Biochemist: The target is an FeS cluster biogenesis domain-containing protein: MVLKITAAAQEKIQKQMTTDQALLLDLNDGVGPFSKVGFCSLDTDFRLLIVPNDADLKSYTETFDSEMGPIHYKAYTADYFDGHEVLDLDEKRQVLTLVNNSGVVDNRVPIIVFDHEKITE

The starting nanobody, numbered sequentially along its chain: QLQLVESGGGLVQAGGSLRLSCTASGRARLMGWFRQGPGKEREFVALISVKRGSTYYADSVKGRFTISRDNAKNTLYLQMNSLKSEDTAVYYCAAPGLDRRIGRVRRYWGKGTRVTVSS

Predicted starting complex, target first:
């Protein structure tokens, strides 16, 4: 499956990255090592996660092909996708958006950076 | 908009079993259970994908709890076996859903059902 990432979105993401990191498109639903922080809001949203390349991805078993390499995701979250996903930057709000041919999937996709000290098993 | 109504909570002795139910007013793609213990934050318990039928559990409940769904009744279940005092909590049914009017995925919550596990 392909995830298109616009040039503006790529620049926004790259500014948060260092070497040896992996990218995940995560639905913040409580499943997996990067979603286990307790209830933090009324919202469930898609997030773009930047994680150590050697992290155990557990539930993130599937990948998109993208301009930034593989984007890992949890297989069942594909129920929200139609195979034509685009990750774009809302220039006014400076936040990523996820869209497809059916419209907006999520108009606020925050970038979250994890390091080894913040990952729990 | 989606409405979720839980039932089946109660008082049970440690080692016992209890089954929770959640009836949904509409279609959901993912359904799950969360819980909030005394003085704690709400935490994930279990999730089921309606389309795929796949199930996911918090490590603390794996092997003891089973999530399932009855499609005909549009009802989500949580079978809780080998209950421990740390399972005492208010249990919430939840479902993330895409709200196209506001362009966001939202989490819809039930009002909760209380489970008390006594020793």
């Amino acid at each position: 499956m392909v995830l298109k990432i616009t040039a503006a979105a790529q620049e926004k993401i790259q500014k948060q990255m260092t070497t040896d990191q992996a990218l995940l498109l995560d639905l913040n639903d409580g499943v997996g090592p990067f979603s286990k922080v307790g209830f933090c809001s009324l919202d469930t949203d898609f997030r773009l996660l930047i994680v150590p390349n050697d992290a155990d991805l557990k539930s993130y078993t599937e990948t998109f092909d993208s301009e930034m390499g593989p984007i890992h995701y949890k297989a069942y979250t594909a129920d929200y996708f139609d195979g034509h996903e685009v990750l774009d930057l809302d220039e006014k709000r400076q936040v990523l958006t996820l869209v497809n041919n059916s419209g907006v999937v999520d108009n606020r996709v925050p970038i979250i950076v994890f390091d080894h000290e913040k990952i729990t098993e | 908009q989606l409405q979720l109504v839980e039932s089946g909570g109660g008082l049970v002795q440690a080692g016992g079993s209890l089954r929770l139910s959640c009836t949904a007013s509409g279609r959901a793609r993912l359904m799950g259970w969360f819980r909030q213990g005394p003085g704690k934050e709400r935490e994930f318990v279990a999730l089921i994908s309606v389309k795929r039928g796949s199930t996911y559990y918090a490590d603390s409940v794996k092997g003891r709890f089973t999530i399932s769904r009855d499609n005909a009744k549009n009802t989500l279940y949580l079978q809780m076996n080998s209950l421990k005092s740390e399972d005492t909590a208010v249990y919430y049914c939840a479902a993330p859903g895409l709200d196209r009017r506001i362009g966001r995925v939202r989490r819809y919550w039930g009002k909760g059902t209380r489970v008390t596990v006594s020793s």

Structural biologist: The structures are computed rather than measured, so every effect on binding is a prediction.

Biochemist: What do the nanobody replacements p.Leu30Phe and p.Gly103Met do?

Structural biologist: Leu30 rests against target Tyr76 and Tyr80, and Gly103 pairs backbones with target Asn107. Predicted binding is weaker. No reliable complex emerges, so contacts cannot explain why.

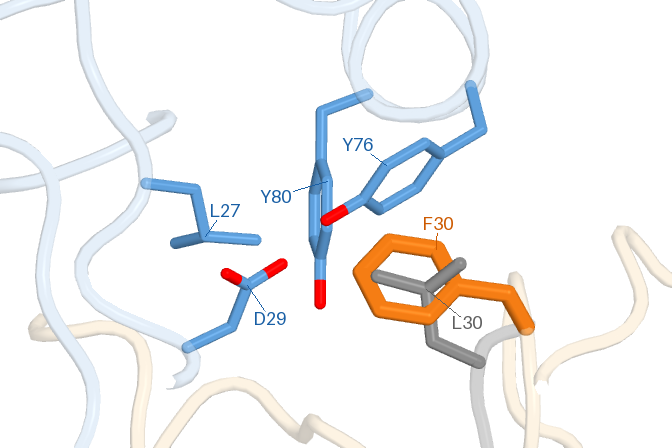
The p.Leu30Phe site, old side chain gray and new orange, with target Leu27, Asp29, Tyr76 and Tyr80 in blue. Each close-up shows one of several predicted models, with close polar atoms joined by dashes; the text goes by what most predictions agree on, which may be fewer bonds.

Biochemist: What about p.Leu98Trp?

Structural biologist: Leu98 grazes target Tyr80, Val104 and Val105. The replacement is expected to hurt badly. The nanobody's placement is uncertain, though tryptophan may be too bulky here.

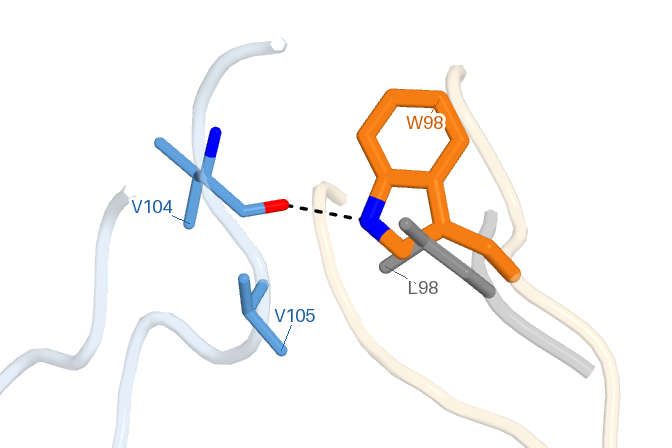
The p.Leu98Trp site with target Val104 and Val105.

Biochemist: And p.Arg29Asn with p.Arg100Glu?

Structural biologist: Arg29 lies against target Asp79 and Tyr80, while Arg100 has no lasting partner. The modelled interaction gets much weaker. There is no dependable structure, but losing positive charge may be costly at this acidic site.

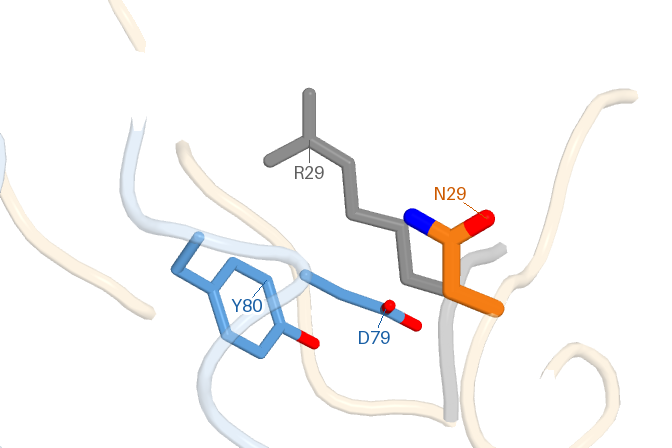
The p.Arg29Asn site with target Asp79 and Tyr80.

Biochemist: How does p.Tyr56Leu fare?

Structural biologist: Tyr56 leans on target Tyr76. Predicted binding is far weaker. The arrangement is unresolved, so a need for the aromatic ring is only an inference.

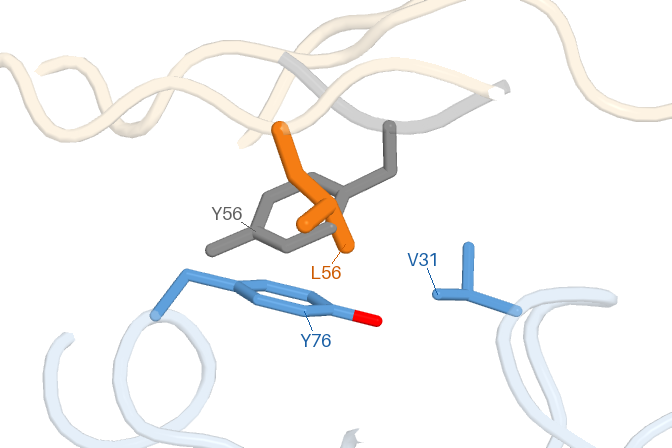
The p.Tyr56Leu site with target Val31 and Tyr76.

Biochemist: What of p.Ser49Thr with p.Arg106Gly?

Structural biologist: Ser49 hydrogen-bonds to target Asp79, and Arg106 brushes target Thr44. The pair is predicted to weaken binding. Without a trustworthy complex, the cause stays open.

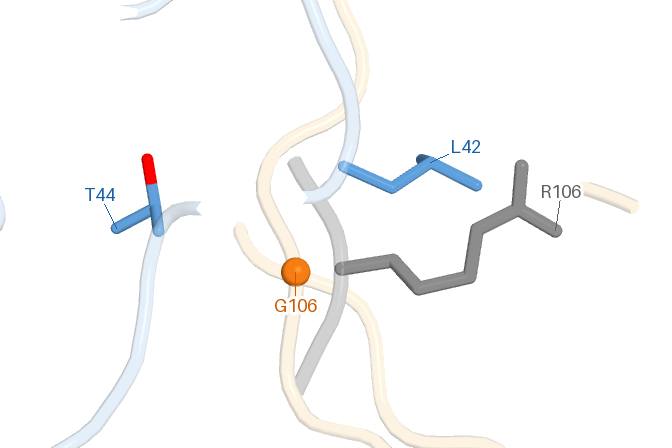
The p.Arg106Gly site with target Leu42 and Thr44.

Biochemist: And p.Gly103Tyr with p.Arg104Tyr?

Structural biologist: Gly103 bonds to the backbone of target Asn107, and Arg104 skims target Val105, Asp106 and Asn107. These replacements are expected to hurt greatly. The geometry is unclear, but both candidates that enlarge Gly103 lose ground, so the loop may need glycine's flexibility.

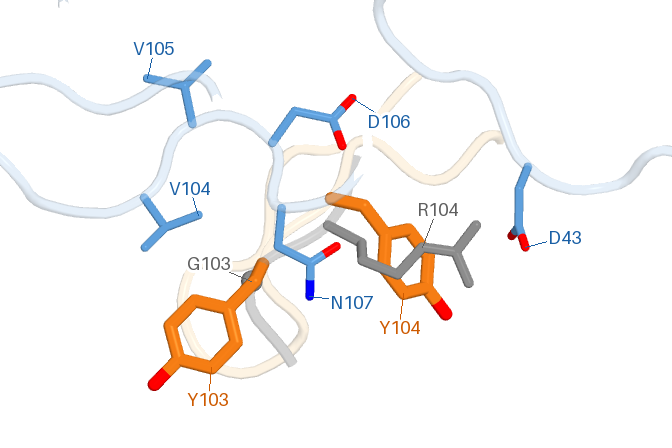
The p.Gly103Tyr and p.Arg104Tyr sites with target Asp43 and Val104 through Asn107.

Biochemist: What happens with p.Arg29Lys?

Structural biologist: Arg29 sits against target Asp79 and Tyr80. Predicted binding is much stronger, making this the running best. Lysine keeps both contacts and hydrogen-bonds to the Asp79 backbone, perhaps because its shorter side chain positions the charge better. Elsewhere, binder Arg104, Arg107 and Trp109 gain contacts with target Arg108, Asp43 and Leu42, respectively.

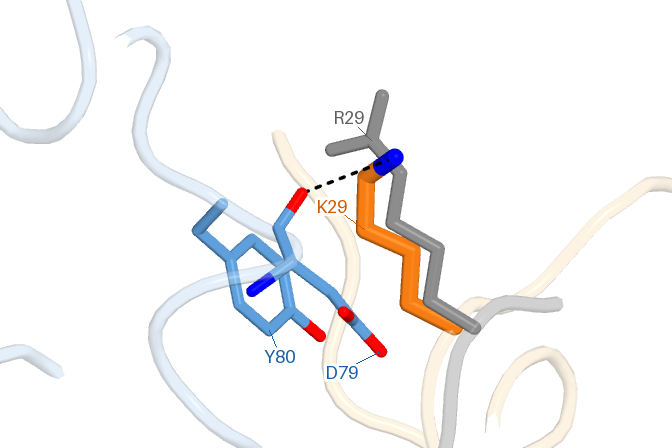
The p.Arg29Lys site with target Asp79 and Tyr80.

Biochemist: With Lys29 carried forward, what do p.Arg104Phe and p.Arg107Val do?

Structural biologist: Arg104 forms a salt bridge with target Asp45 and touches the like-charged target Arg108. Arg107 hydrogen-bonds to target Asn28, Leu42 and Thr44. The modelled interaction gets far weaker. Both new residues touch target Asp43, and Val107 still meets target Leu42 and Thr44, but that probably cannot repay the lost salt bridge and hydrogen bonds.

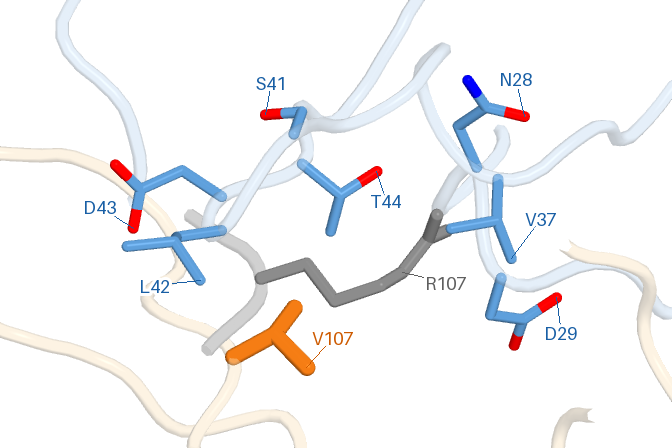
The p.Arg107Val site with target Asn28, Leu42, Asp43 and Thr44.

Biochemist: How about p.Arg52Val with p.Ile102Gln?

Structural biologist: Arg52 pairs its charge with target Asp79 and contacts target Ala75 and Tyr76. The Ile102 backbone bonds to target Asn107. This candidate is predicted to weaken binding sharply. Gln102 keeps that bond while Val52 loses steady contact, making the missing arginine the likelier cause.

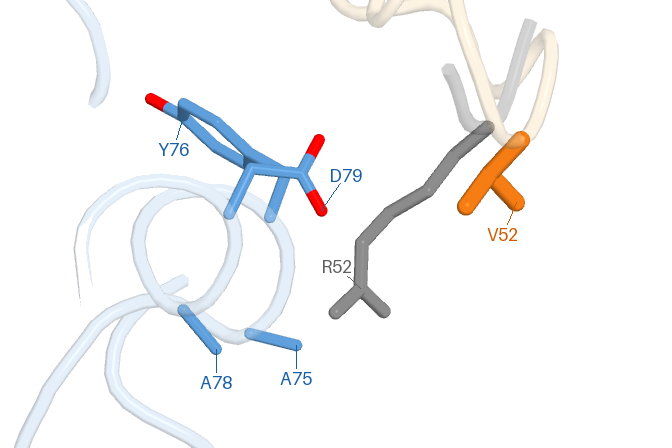
The p.Arg52Val site with target Ala75, Tyr76, Ala78 and Asp79.

Biochemist: And p.Lys51Arg?

Structural biologist: Lys51 rests on target Asp79. The replacement is expected to hurt. Arginine gains a salt bridge there, but binder Lys29, Phe44 and Leu47 lose contact with target Tyr80, Gly30 and Val31, respectively, which may outweigh it.

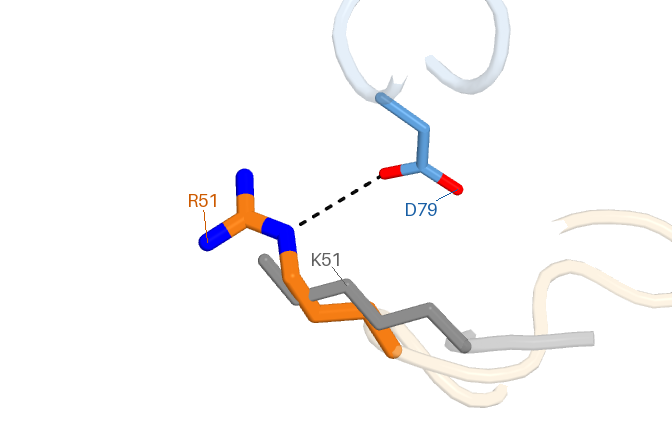
The p.Lys51Arg site with target Asp79.

Biochemist: What does p.Tyr56Ile do?

Structural biologist: Tyr56 lies against target Val31 and Tyr76. Predicted binding is much weaker. Isoleucine reaches both, while contacts shift elsewhere. As with leucine, a branched aliphatic side chain seems a poor substitute for tyrosine's flat ring and hydroxyl.

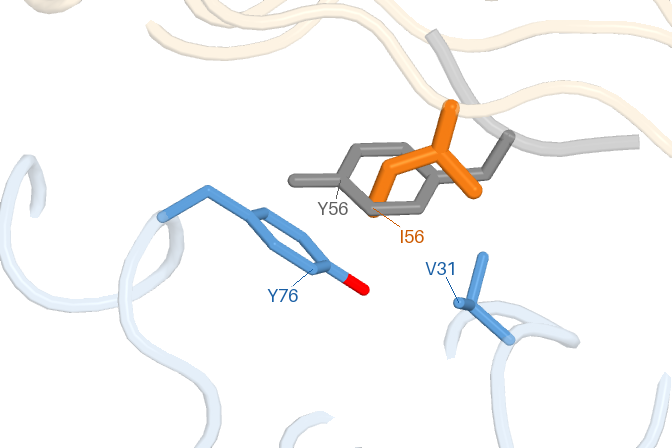
The p.Tyr56Ile site with target Val31 and Tyr76.

Biochemist: And p.Leu30Ile?

Structural biologist: Leu30 touches target Tyr76 and Tyr80. The modelled interaction gets weaker. Isoleucine keeps both partners, but binder Lys29, Phe44 and Leu47 lose some packing as other residues gain contacts. That exchange offers no clear explanation.

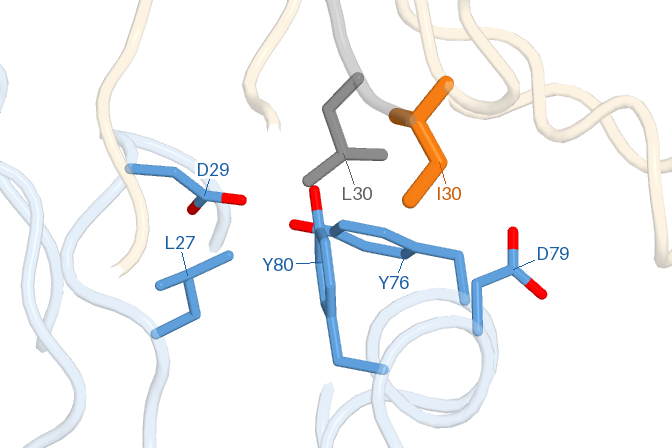
The p.Leu30Ile site with target Tyr76, Asp79 and Tyr80.

Biochemist: What about p.Gly97Thr with p.Leu98Ile?

Structural biologist: Gly97 has no stable contact, and Leu98 only brushes target Val104 and Val105. The pair is predicted to strengthen binding and gives the new running best. Ile98 settles against target Tyr80 and Val105, Thr97 grazes that tyrosine, and binder Arg100 bonds to the backbone of target Val104. Snugger hydrophobic packing is plausible, though neither replacement can be credited alone.

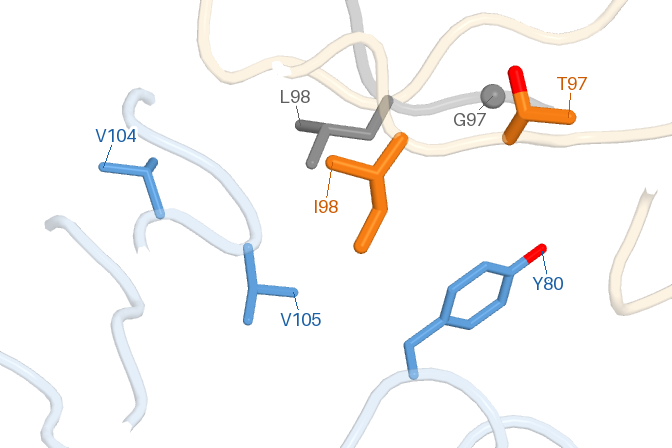
The p.Gly97Thr and p.Leu98Ile sites with target Tyr80, Val104 and Val105.

Biochemist: Keeping those, how do p.Arg100Leu and p.Arg107Asp fare?

Structural biologist: Arg100 has that bond to target Val104, and Arg107 hydrogen-bonds to target Asp29, Ser41 and Thr44. Predicted binding is weaker. Leu100 loses the bond, and Asp107 holds target Thr44 but sits near target Asp43, where repulsion probably contributes.

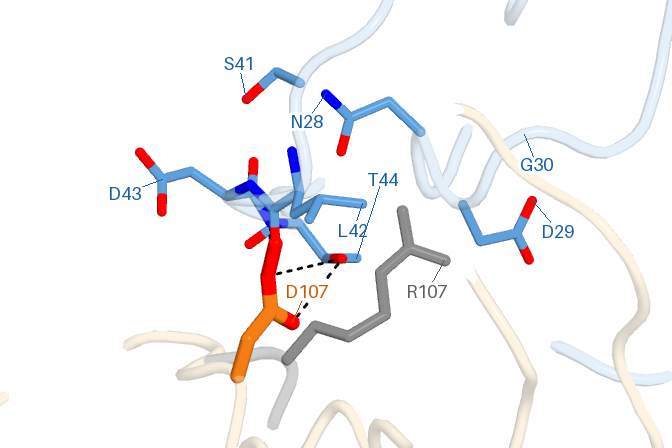
The p.Arg107Asp site with target Asp29, Ser41, Asp43 and Thr44.

Biochemist: What of p.Leu30Ile with p.Pro96Asp?

Structural biologist: Leu30 contacts target Tyr76 and Tyr80, and the Pro96 backbone bonds to the latter. Together the replacements are expected to help, and both enter the running best. Ile30 adds target Thr77, Asp96 makes only glancing contacts, and binder Ser49 and Val50 gain contacts with target Asp79. Since p.Leu30Ile alone loses ground on the earlier background, the altered loop at 96 to 98 may let it fit differently.

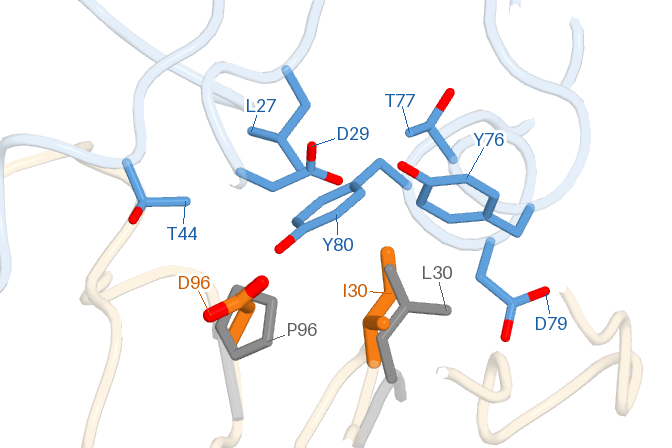
The p.Leu30Ile and p.Pro96Asp sites with target Thr44, Tyr76, Thr77, Asp79 and Tyr80.

Biochemist: And p.Lys29Tyr with p.Arg107Thr?

Structural biologist: Lys29 leans on target Tyr80, while Arg107 bonds to target Asp29, Ser41 and Thr44. The modelled interaction gets much weaker. Tyr29 touches target Asp79 and Tyr80, but Thr107 retains only target Thr44. Losing arginine's reach and two positive charges may explain it.

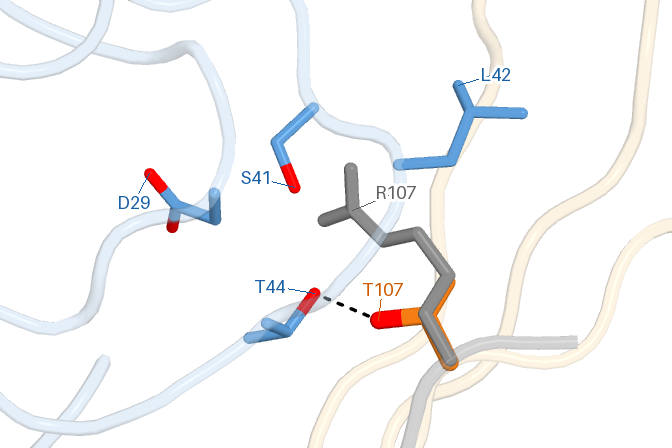
The p.Arg107Thr site with target Asp29, Ser41, Leu42 and Thr44.

Biochemist: Which candidate is best overall?

Structural biologist: The one carrying p.Arg29Lys, p.Leu30Ile, p.Pro96Asp, p.Gly97Thr and p.Leu98Ile, whose predicted binding is far stronger than the starting nanobody's: QLQLVESGGGLVQAGGSLRLSCTASGRAKIMGWFRQGPGKEREFVALISVKRGSTYYADSVKGRFTISRDNAKNTLYLQMNSLKSEDTAVYYCAADTIDRRIGRVRRYWGKGTRVTVSS

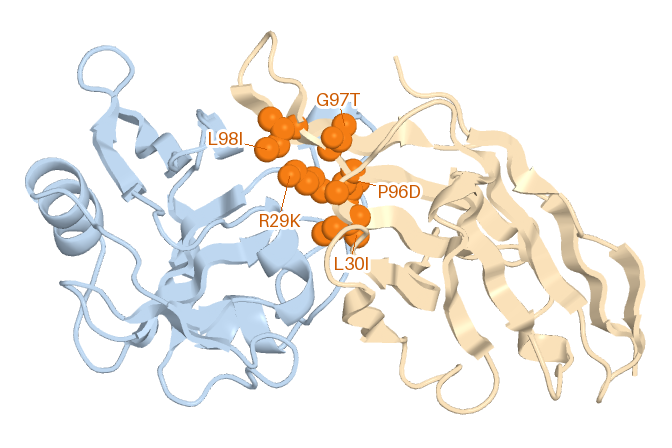
The final complex, target pale blue and binder pale orange, with side chains that differ from the start as orange spheres.

Biochemist: What does this target want from a binder?

Structural biologist: The predictions favor close packing around target Tyr76 and Tyr80, using binder Lys29, an aromatic Tyr56, and Ile30 and Ile98 in the company of Asp96 and Thr97. Only Lys29 shows its benefit in isolation.

They also favor long, positive side chains facing the target's acids: binder Arg52 at target Asp79, binder Arg104 at target Asp45 and Asp106, and binder Arg107 at target Asp29. The backbone of binder Ile102 and Gly103 holds target Asn107.

They argue against removing those arginines, adding bulk at binder positions 30, 98 or 103, or making position 56 aliphatic, although much of that evidence comes from paired replacements. Even a new salt bridge, as at binder position 51, may not be worth disturbing the packing elsewhere.